# Mutating a minibinder against Immunity protein 50

A phenylalanine on one strand of the bacterial Immunity protein 50 stands out in this binding site, with several binder side chains gathered around it. The binder is a 65-residue miniprotein that meets the target with two helices.

Target sequence: MEGRNMKWFEKAIGKEKIIYMFNGNIDVNEIYLHKILFYDYTLTIFFHILNIPQEFPKKWNDNDFNAISMQLSFSDVNYFNVHGKNLFNKIGKLNISVDNNIVKMNFAGDDVNIICESDFYFIDNITPNFINIEESIN

Starting binder: MTLRELERQFLESILDHLIDRQAAIAAAIREARNNPGGSAEEIEYLEEPARRMRARYERIERLLQ

Backbone model:
């Protein structure tokens, strides 16, 4: 870690998925937020990454895909805030860090900002997907 | 579809998420145990979320019965 910034997935439960599938080379600097779910002190976010990394599971080439869809969960949430204007543009940067055993998440978009503090976070699911981004804009 | 059917579908999806999280924790514990430089601190850190996910699973499962 010395000499580099912490990777967004580094403290996630399930981080092995990122290492296995992408050799650790997938970022969340531009994500397309699709859905959020808050239930039982757990925040789950569903988003797409359209910048396909060079390395990905070879089996994914069996079908066409234009996006990587991810599901992340933040468990035992003790702070949760969503602030939005217009709510039509859900493109933004996902920031995750762990400080004093508190997981701090921020989704920073032009129209939507989400802040979450929790005890743990998970990489729940990662799948190739074929999505129609144009319909979400219009 | 009825409201009761929708509620059941929602709770079942929550159980599916909890199953996935429990599996992720189990895999992380196996990784930590099999690592030659493995840390007892890492394994102990993972036991708390495992206990919490199991308790949540059992609670939601009871709501479906």
């Amino acid at each position: 870690m010395e000499g580099r910034n912490m990777k967004w997935f580094e403290k996630a439960i399930g981080k092995e998925k990122i290492i296995y599938m992408f050799n650790g080379n997938i970022d969340v600097n531009e994500i397309y937020l699709h859905k959020i779910l808050f239930y039982d002190y757990t925040l789950t976010i569903f988003f797409h990454i359209l910048n396909i990394p060079q390395e990905f599971p070879k089996k994914w080439n069996d079908n066409d895909f234009n996006a990587i869809s991810m599901q992340l969960s933040f468990s035992d949430v003790n702070y949760f805030n969503v602030h939005g204007k217009n709510l039509f543009n859900k493109i933004g940067k996902l920031n995750i860090s762990v400080d004093n055993n508190i997981v701090k998440m921020n989704f920073a978009g032009d129209d939507v900002n989400i802040i979450c503090e929790s005890d743990f976070y998970f990489i729940d699911n990662i799948t190739p997907n074929f999505i129609n981004i144009e319909e979400s804009i219009n | 579809m009825t409201l009761r059917e929708l509620e059941r579908q929602f709770l079942e999806s929550i159980l599916d998420h909890l199953i996935d999280r429990q599996a992720a924790i189990a895999a992380a514990i196996r990784e930590a145990r099999n690592n030659p430089g493995g840390s007892a601190e890492e394994i102990e850190y993972l036991e708390e979320p495992a206990r919490r996910m199991r308790a949540r699973y059992e609670r939601i499962e009871r709501l479906l019965q």

That phenylalanine is the target's Phe120, which forms a nonpolar patch with Phe122 and Ile13. The target also offers Leu37 and Tyr39, and the acidic Asp40, Asp76, Asp119 and Asp124.

All structures and outcomes here come from a prediction model and its score for the interface, not from experiments. Each step mutates the incumbent, the best binder so far, and is compared with it.

## Step 1: E31R/L46D/R52Y

On the binder's first helix, Glu31 grazes the target's Glu16. On the second, Leu46 rests on the target's Ile13, while Arg52 lies against Phe120 and forms salt bridges with Asp76 and Asp119.

The variant is predicted to bind far worse, and the model cannot place it reliably. Losing the salt bridges and putting a charge beside Ile13 are both plausible causes.

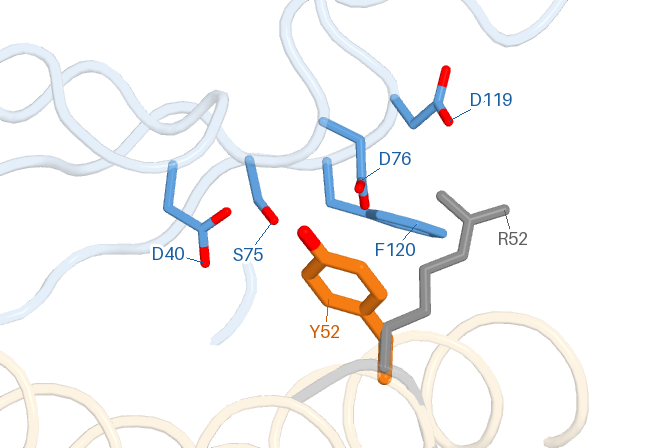
R52Y near the target's Asp76, Asp119 and Phe120, overlaid on the earlier pose, with the old side chain gray, the new one orange and target residues blue. Here and below, any dashes link polar atoms that lie close in one sampled model; the description keeps to bonds found in a majority of the models.

## Step 2: F10M/I25L/R56Y

The binder's Phe10 covers the target's Leu37 and Tyr39, and Ile25 meets Ile13 and Phe122, both from the first helix. From the second, Arg56 hydrogen-bonds to the target's Ser75 and pairs with Asp76.

By the score, this design is far inferior. No dependable pose emerges, so we cannot separate the lost charge from the two changes in nonpolar shape.

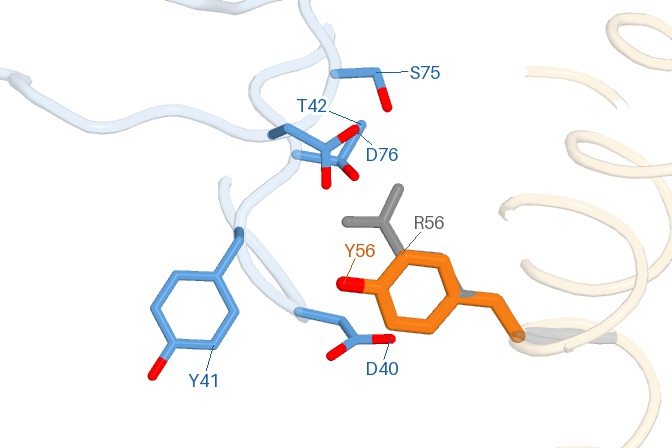
R56Y, overlaid on the earlier pose, near the target's Asp40, Ser75 and Asp76.

## Step 3: R21H

Arg21, midway along the binder's first helix, hydrogen-bonds to the target's Thr44 and Ser73, leans on Phe122 and forms a salt bridge with Asp124.

The mutant is predicted to bind worse. Histidine still touches Phe122 and hydrogen-bonds to Asp124, but the salt bridge and the other two hydrogen bonds are gone. Shorter and mostly neutral, it probably cannot serve so many partners.

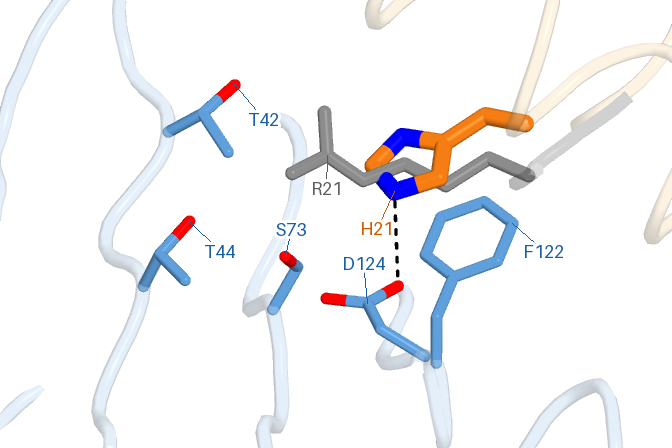
R21H with the target's Thr44, Ser73, Phe122 and Asp124.

## Step 4: P49A

Pro49 sits within the binder's second helix, against the target's Ile13 and Phe120.

With alanine, the design is predicted to bind far better and becomes the incumbent. Ala49 touches only Phe120, but its neighbors adjust. Tyr45 gains a hydrogen bond to the backbone of the target's Asp119, and Arg56 trades its bond to the target's Ser75 for one to the Asp40 backbone. Proline lacks the amide hydrogen that a helix needs, so replacing it likely lets this helix settle better on the target.

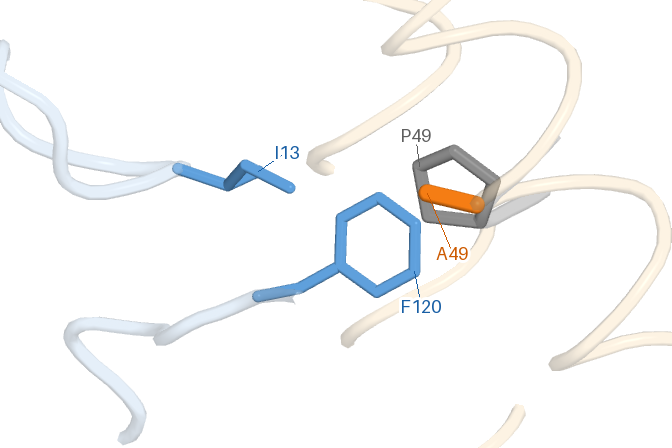
P49A beside the target's Ile13 and Phe120.

## Step 5: I25V/L46S/M53S

These three binder residues cover one nonpolar patch on the target: Ile25 contacts Ile13 and Phe122, Leu46 contacts Ile13, and Met53 contacts Phe122.

The result is far inferior by the score. Val25 keeps both partners, but neither serine holds a lasting contact, and the binder's Arg21 loses its salt bridge. A few new contacts appear elsewhere, yet small polar side chains probably leave the patch poorly covered.

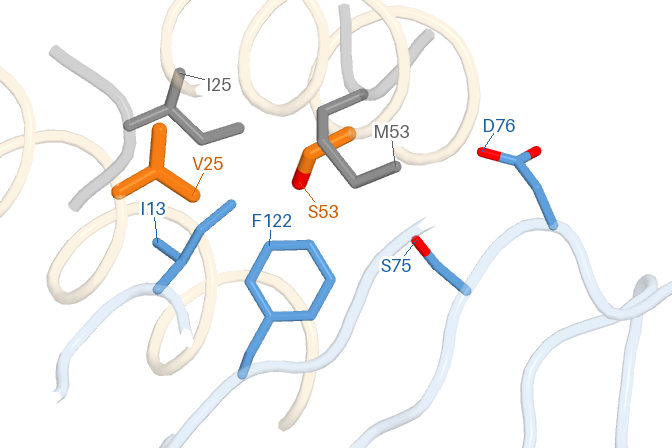
I25V and M53S near the target's Ile13 and Phe122.

## Step 6: Y45F

Tyr45, on the binder's second helix, lies against the target's Asn101 and Phe120 and hydrogen-bonds to the Asp119 backbone.

Predicted binding is worse. The ring stays on Phe120, but the hydrogen bond and the Asn101 contact disappear. Only a hydroxyl has been removed, which suggests that it anchors the ring at the edge of the patch.

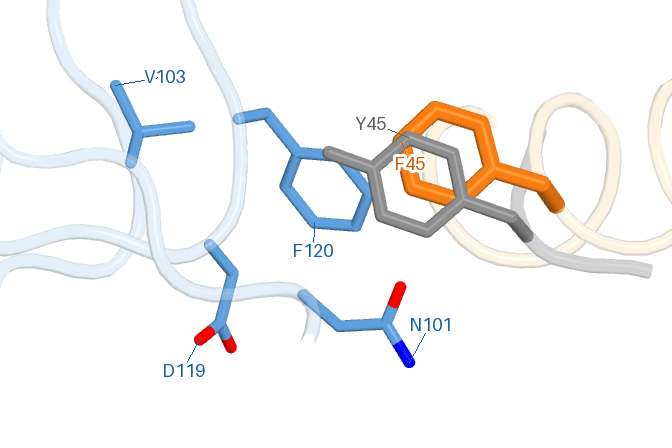
Y45F with the target's Asn101, Asp119 and Phe120.

## Step 7: F10M/A49W/R59H

The binder's Phe10 rests on the target's Leu37 and Tyr39, and Ala49 on Phe120. Late in the second helix, Arg59 pairs with the target's Asp40.

This combination is predicted to bind far worse, with its placement left uncertain. Tryptophan may be too large for the space alanine occupies, although the lost ring and lost charge could also contribute.

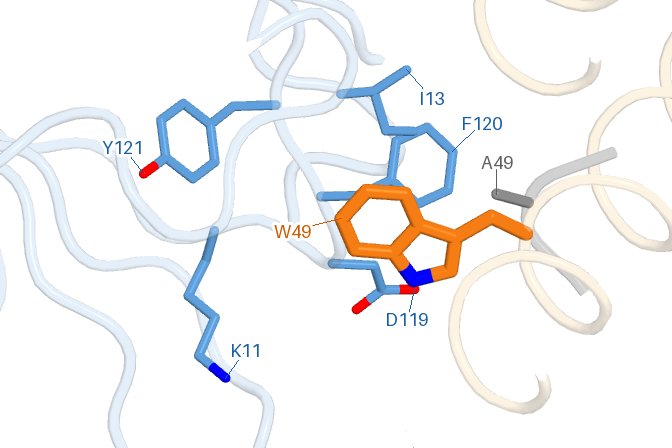
A49W near the target's Ile13, Asp119 and Phe120.

## Step 8: Y45F/L46I/R52Y

Along the binder's second helix, Tyr45 bonds to the backbone of the target's Asp119, Leu46 touches Ile13, and Arg52 bridges Asp76 and Asp119.

The score rates the variant far inferior, and no trustworthy pose is found. Y45F is already unfavorable alone, and tyrosine at 52 cannot form salt bridges, so the losses may compound.

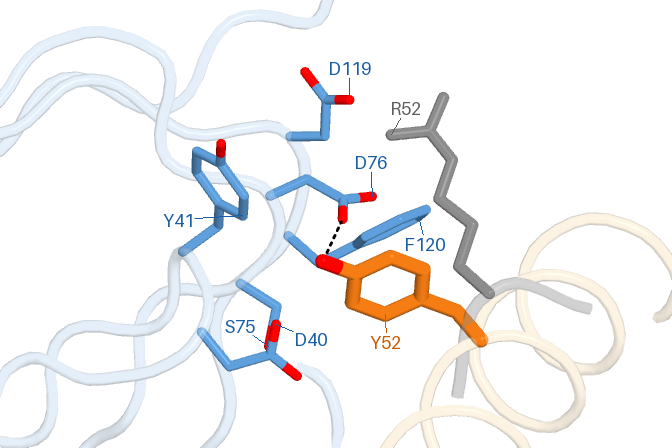
R52Y among the target's Asp76, Asp119 and Phe120.

## Step 9: R52N

Here the binder's Arg52 changes alone. It lies across the target's Phe120 and pairs with both Asp76 and Asp119.

Asparagine is predicted to bind far worse. It makes one hydrogen bond, to Asp76, and the binder's Phe10, Leu11 and Met53 also lose contacts. Arginine's length and charge appear to help position the whole binder.

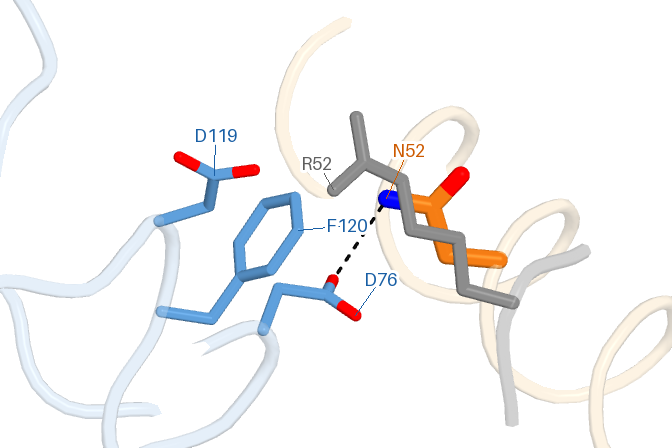
R52N with the target's Asp76, Asp119 and Phe120.

## Step 10: R56T

In the incumbent, Arg56 forms salt bridges with the target's Asp40 and Asp76 and hydrogen-bonds to the Asp40 backbone.

The threonine variant is inferior by the score. Thr56 only brushes Asp40, presumably because a short, neutral side chain can neither span the two acids nor complement their charge.

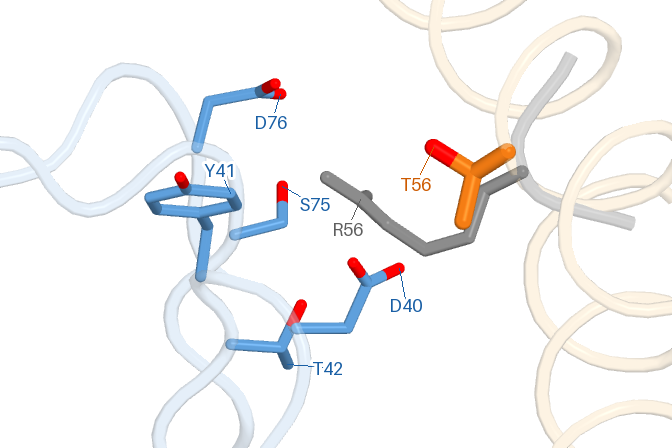
R56T near the target's Asp40, Ser75 and Asp76.

## Step 11: F10A/I25N/L46E

The binder's Phe10 lies on the target's Leu37 and Tyr39, Ile25 on Ile13 and Phe122, and Leu46 on Ile13.

The design is predicted to bind far worse, and the model settles on no convincing arrangement. Both nonpolar patches lose their partners' bulk or greasiness at once, which likely explains the drop without singling out one mutation.

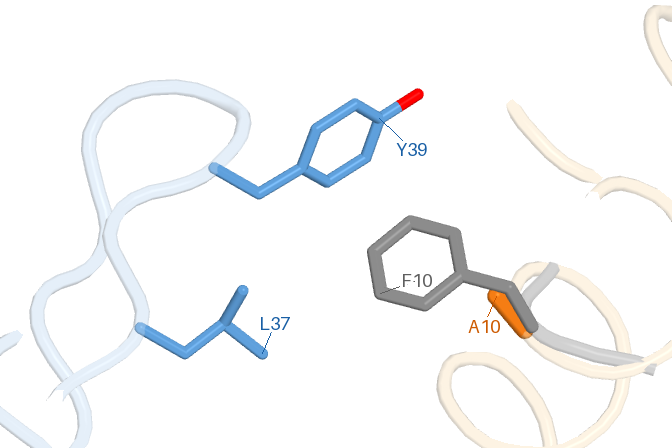
F10A, overlaid on the earlier pose, beside the target's Leu37 and Tyr39.

## Step 12: F10N/H17T/I60V

Phe10 and, from the binder's other helix, Ile60 both touch the target's Tyr39, with Phe10 also on Leu37. The binder's His17 just reaches the target's Gln71.

By the score, the variant is far inferior. None of the new residues keeps a stable contact, and the binder's Leu11 also leaves Tyr39. The nonpolar cluster around that ring seems to come apart, though the three effects cannot be separated.

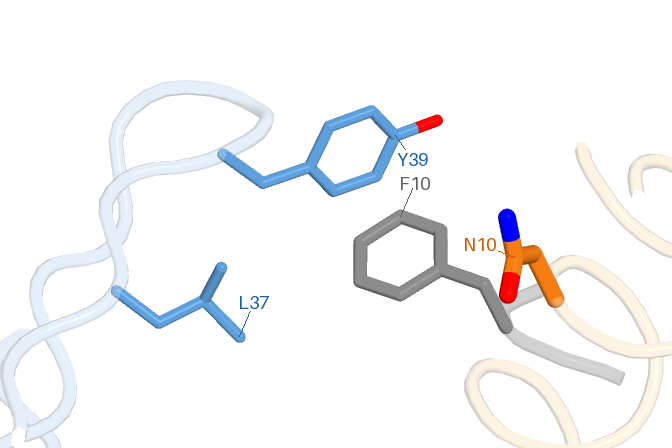
F10N beside the target's Leu37 and Tyr39.

## Step 13: I25W

Ile25, on the binder's first helix, fits against the target's Ile13 and Phe122.

Tryptophan here is predicted to bind far worse, and yields no reliable pose. Both residues are hydrophobic, so size is the likely problem: the large, rigid ring may hold the helix away from the target.

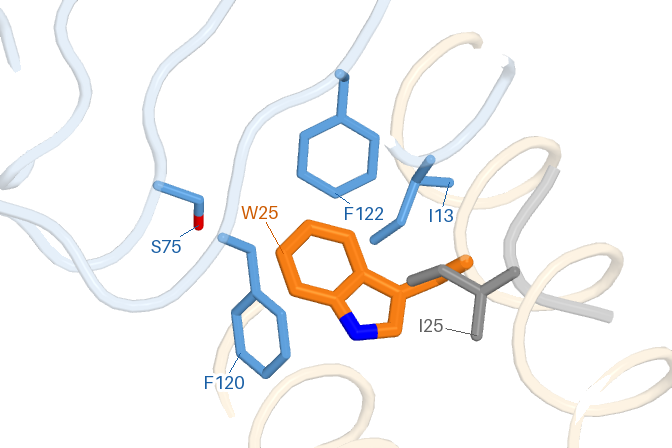
I25W near the target's Ile13, Phe120 and Phe122.

## Step 14: R56M

The binder's Arg56 pairs with the target's Asp40 and Asp76 and bonds to the Asp40 backbone.

This mutant is predicted to bind worse. Methionine is long enough to lie against Asp40, but makes no salt bridge or hydrogen bond. Taken with threonine, it suggests that the position needs positive charge as well as reach.

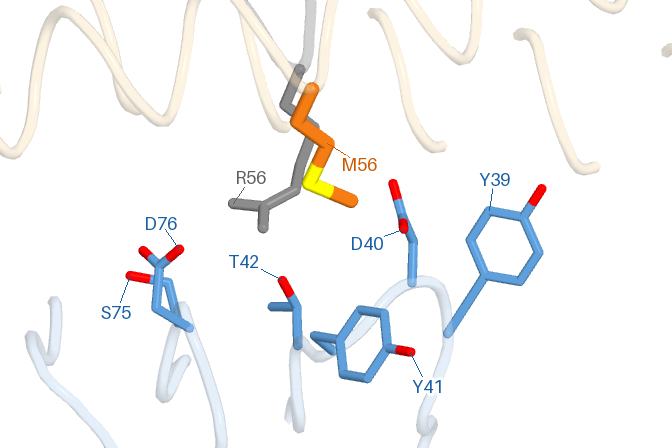
R56M with the target's Asp40 and Asp76.

## Step 15: R52S

The binder's Arg52 engages the target's Asp76, Asp119 and Phe120.

Serine proves far inferior by the score. Like asparagine, it offers just a hydrogen bond to Asp76, and the binder's Phe10, Leu11 and Met53 again lose contacts, while a few others form. The repetition supports the inference that a small polar group cannot do arginine's job here.

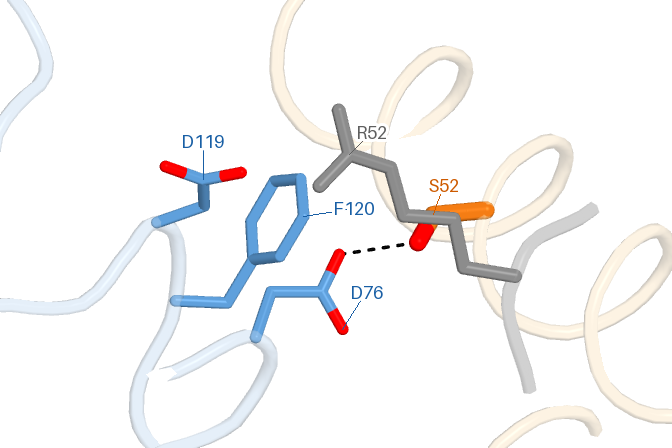
R52S with the target's Asp76, Asp119 and Phe120.

## Step 16: E12R/H17Q/R56K

On the binder's first helix, Glu12 has no regular target partner and His17 skims the target's Gln71. On the second, Arg56 engages the target's Asp40 and Asp76.

The variant is predicted to bind better and takes over as the incumbent. Gln17 hydrogen-bonds to Gln71, and Arg12 stays clear of the target. Lys56 keeps the Asp76 salt bridge and the bond to the Asp40 backbone, though not the Asp40 salt bridge. The new hydrogen bond may help, as may extra positive charge near an acidic site, but no single mutation can take the credit.

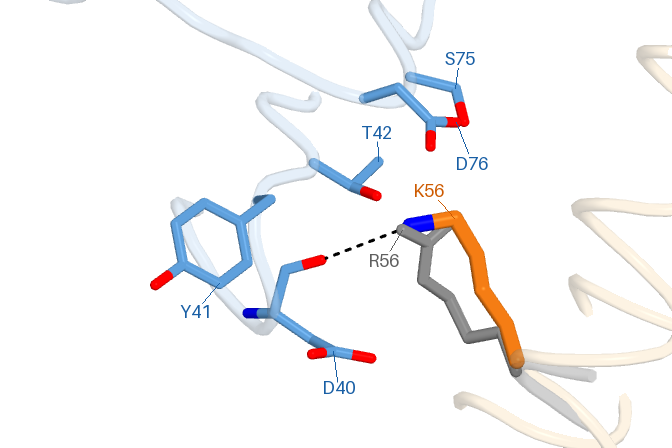
R56K with the target's Asp40, Ser75 and Asp76.

## Step 17: E31L

Glu31, toward the end of the binder's first helix, makes only glancing contact with the target's Glu16.

Predicted binding is essentially unchanged, so the incumbent stays. Leu31 now rests on Glu16, while the binder's Gln17 loses its hydrogen bond. The two changes may cancel, or this peripheral position may matter little.

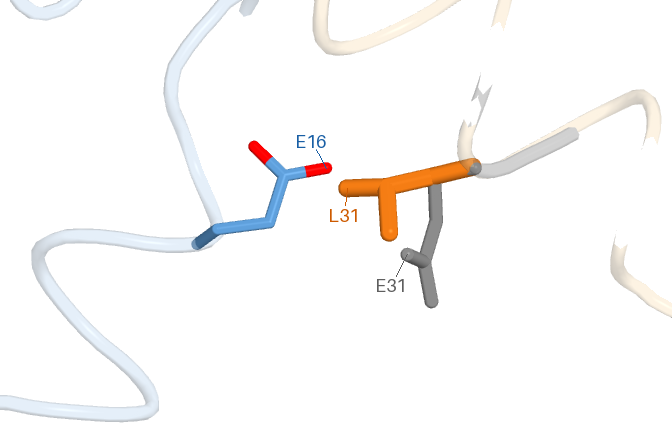
E31L beside the target's Glu16.

## Step 18: E31Y/L46M/A49E

The binder's Glu31 is at the fringe of the target's Glu16, Leu46 touches Ile13, and Ala49 touches Phe120.

The design is far inferior by the score, and its pose is unresolved. Glutamate at 49 is a reasonable suspect, since it brings charge against an aromatic ring with acids nearby, but it is not tested alone.

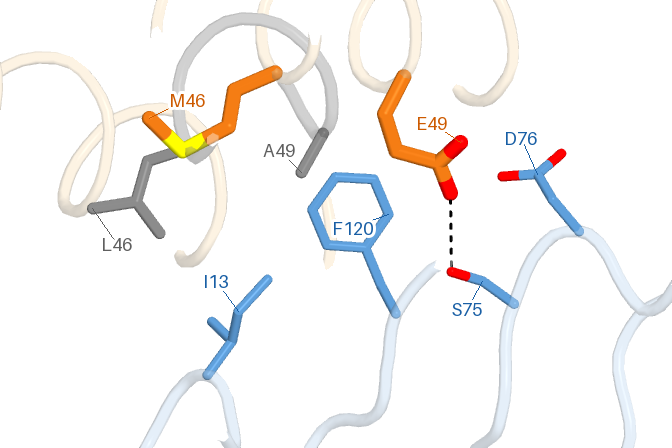
A49E and L46M near the target's Ile13, Asp76 and Phe120.

## The final design and what the target wants

The best design carries E12R/H17Q/P49A/R56K. It is predicted to bind far better than the starting binder, and its interface is modelled with confidence.

Final binder: MTLRELERQFLRSILDQLIDRQAAIAAAIREARNNPGGSAEEIEYLEEAARRMRAKYERIERLLQ

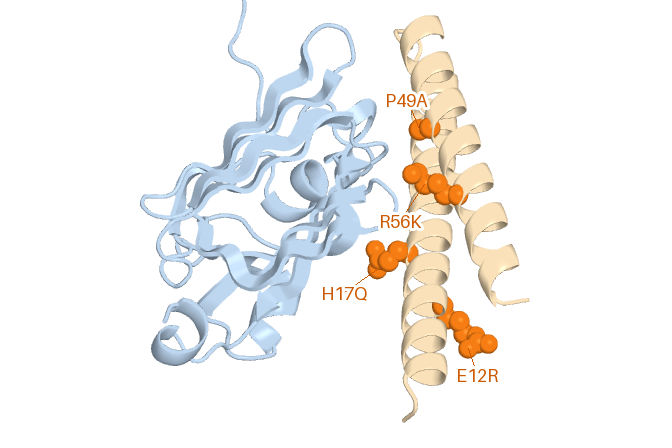
The final complex, with the target pale blue, the binder pale orange and the side chains that differ from the start as orange spheres.

The predictions favor close nonpolar packing on two patches. The target's Ile13, Phe120 and Phe122 take the binder's Ile25, Leu46, Ala49 and Met53, with Tyr45 adding a ring and a hydrogen-bonding hydroxyl. The target's Leu37 and Tyr39 take the binder's Phe10, with Leu11, Ile14 and Ile60 also on Tyr39. Support for positions 10, 46, 53 and 60 comes only from combined mutations, and 11 and 14 are untested.

Around these patches, the predictions favor long, positive binder side chains: Arg52 above all, between the target's Asp76 and Asp119, then Arg21 facing Asp124, and lysine or arginine at 56 near Asp40 and Asp76. The binder's Gln17 and Arg59 add polar contacts whose individual value is unknown.

The predictions disfavor proline at binder position 49, tryptophan at 25, loss of the hydroxyl at 45, loss of charge at 21, 52 or 56, and combinations that put small or polar residues on the nonpolar patches.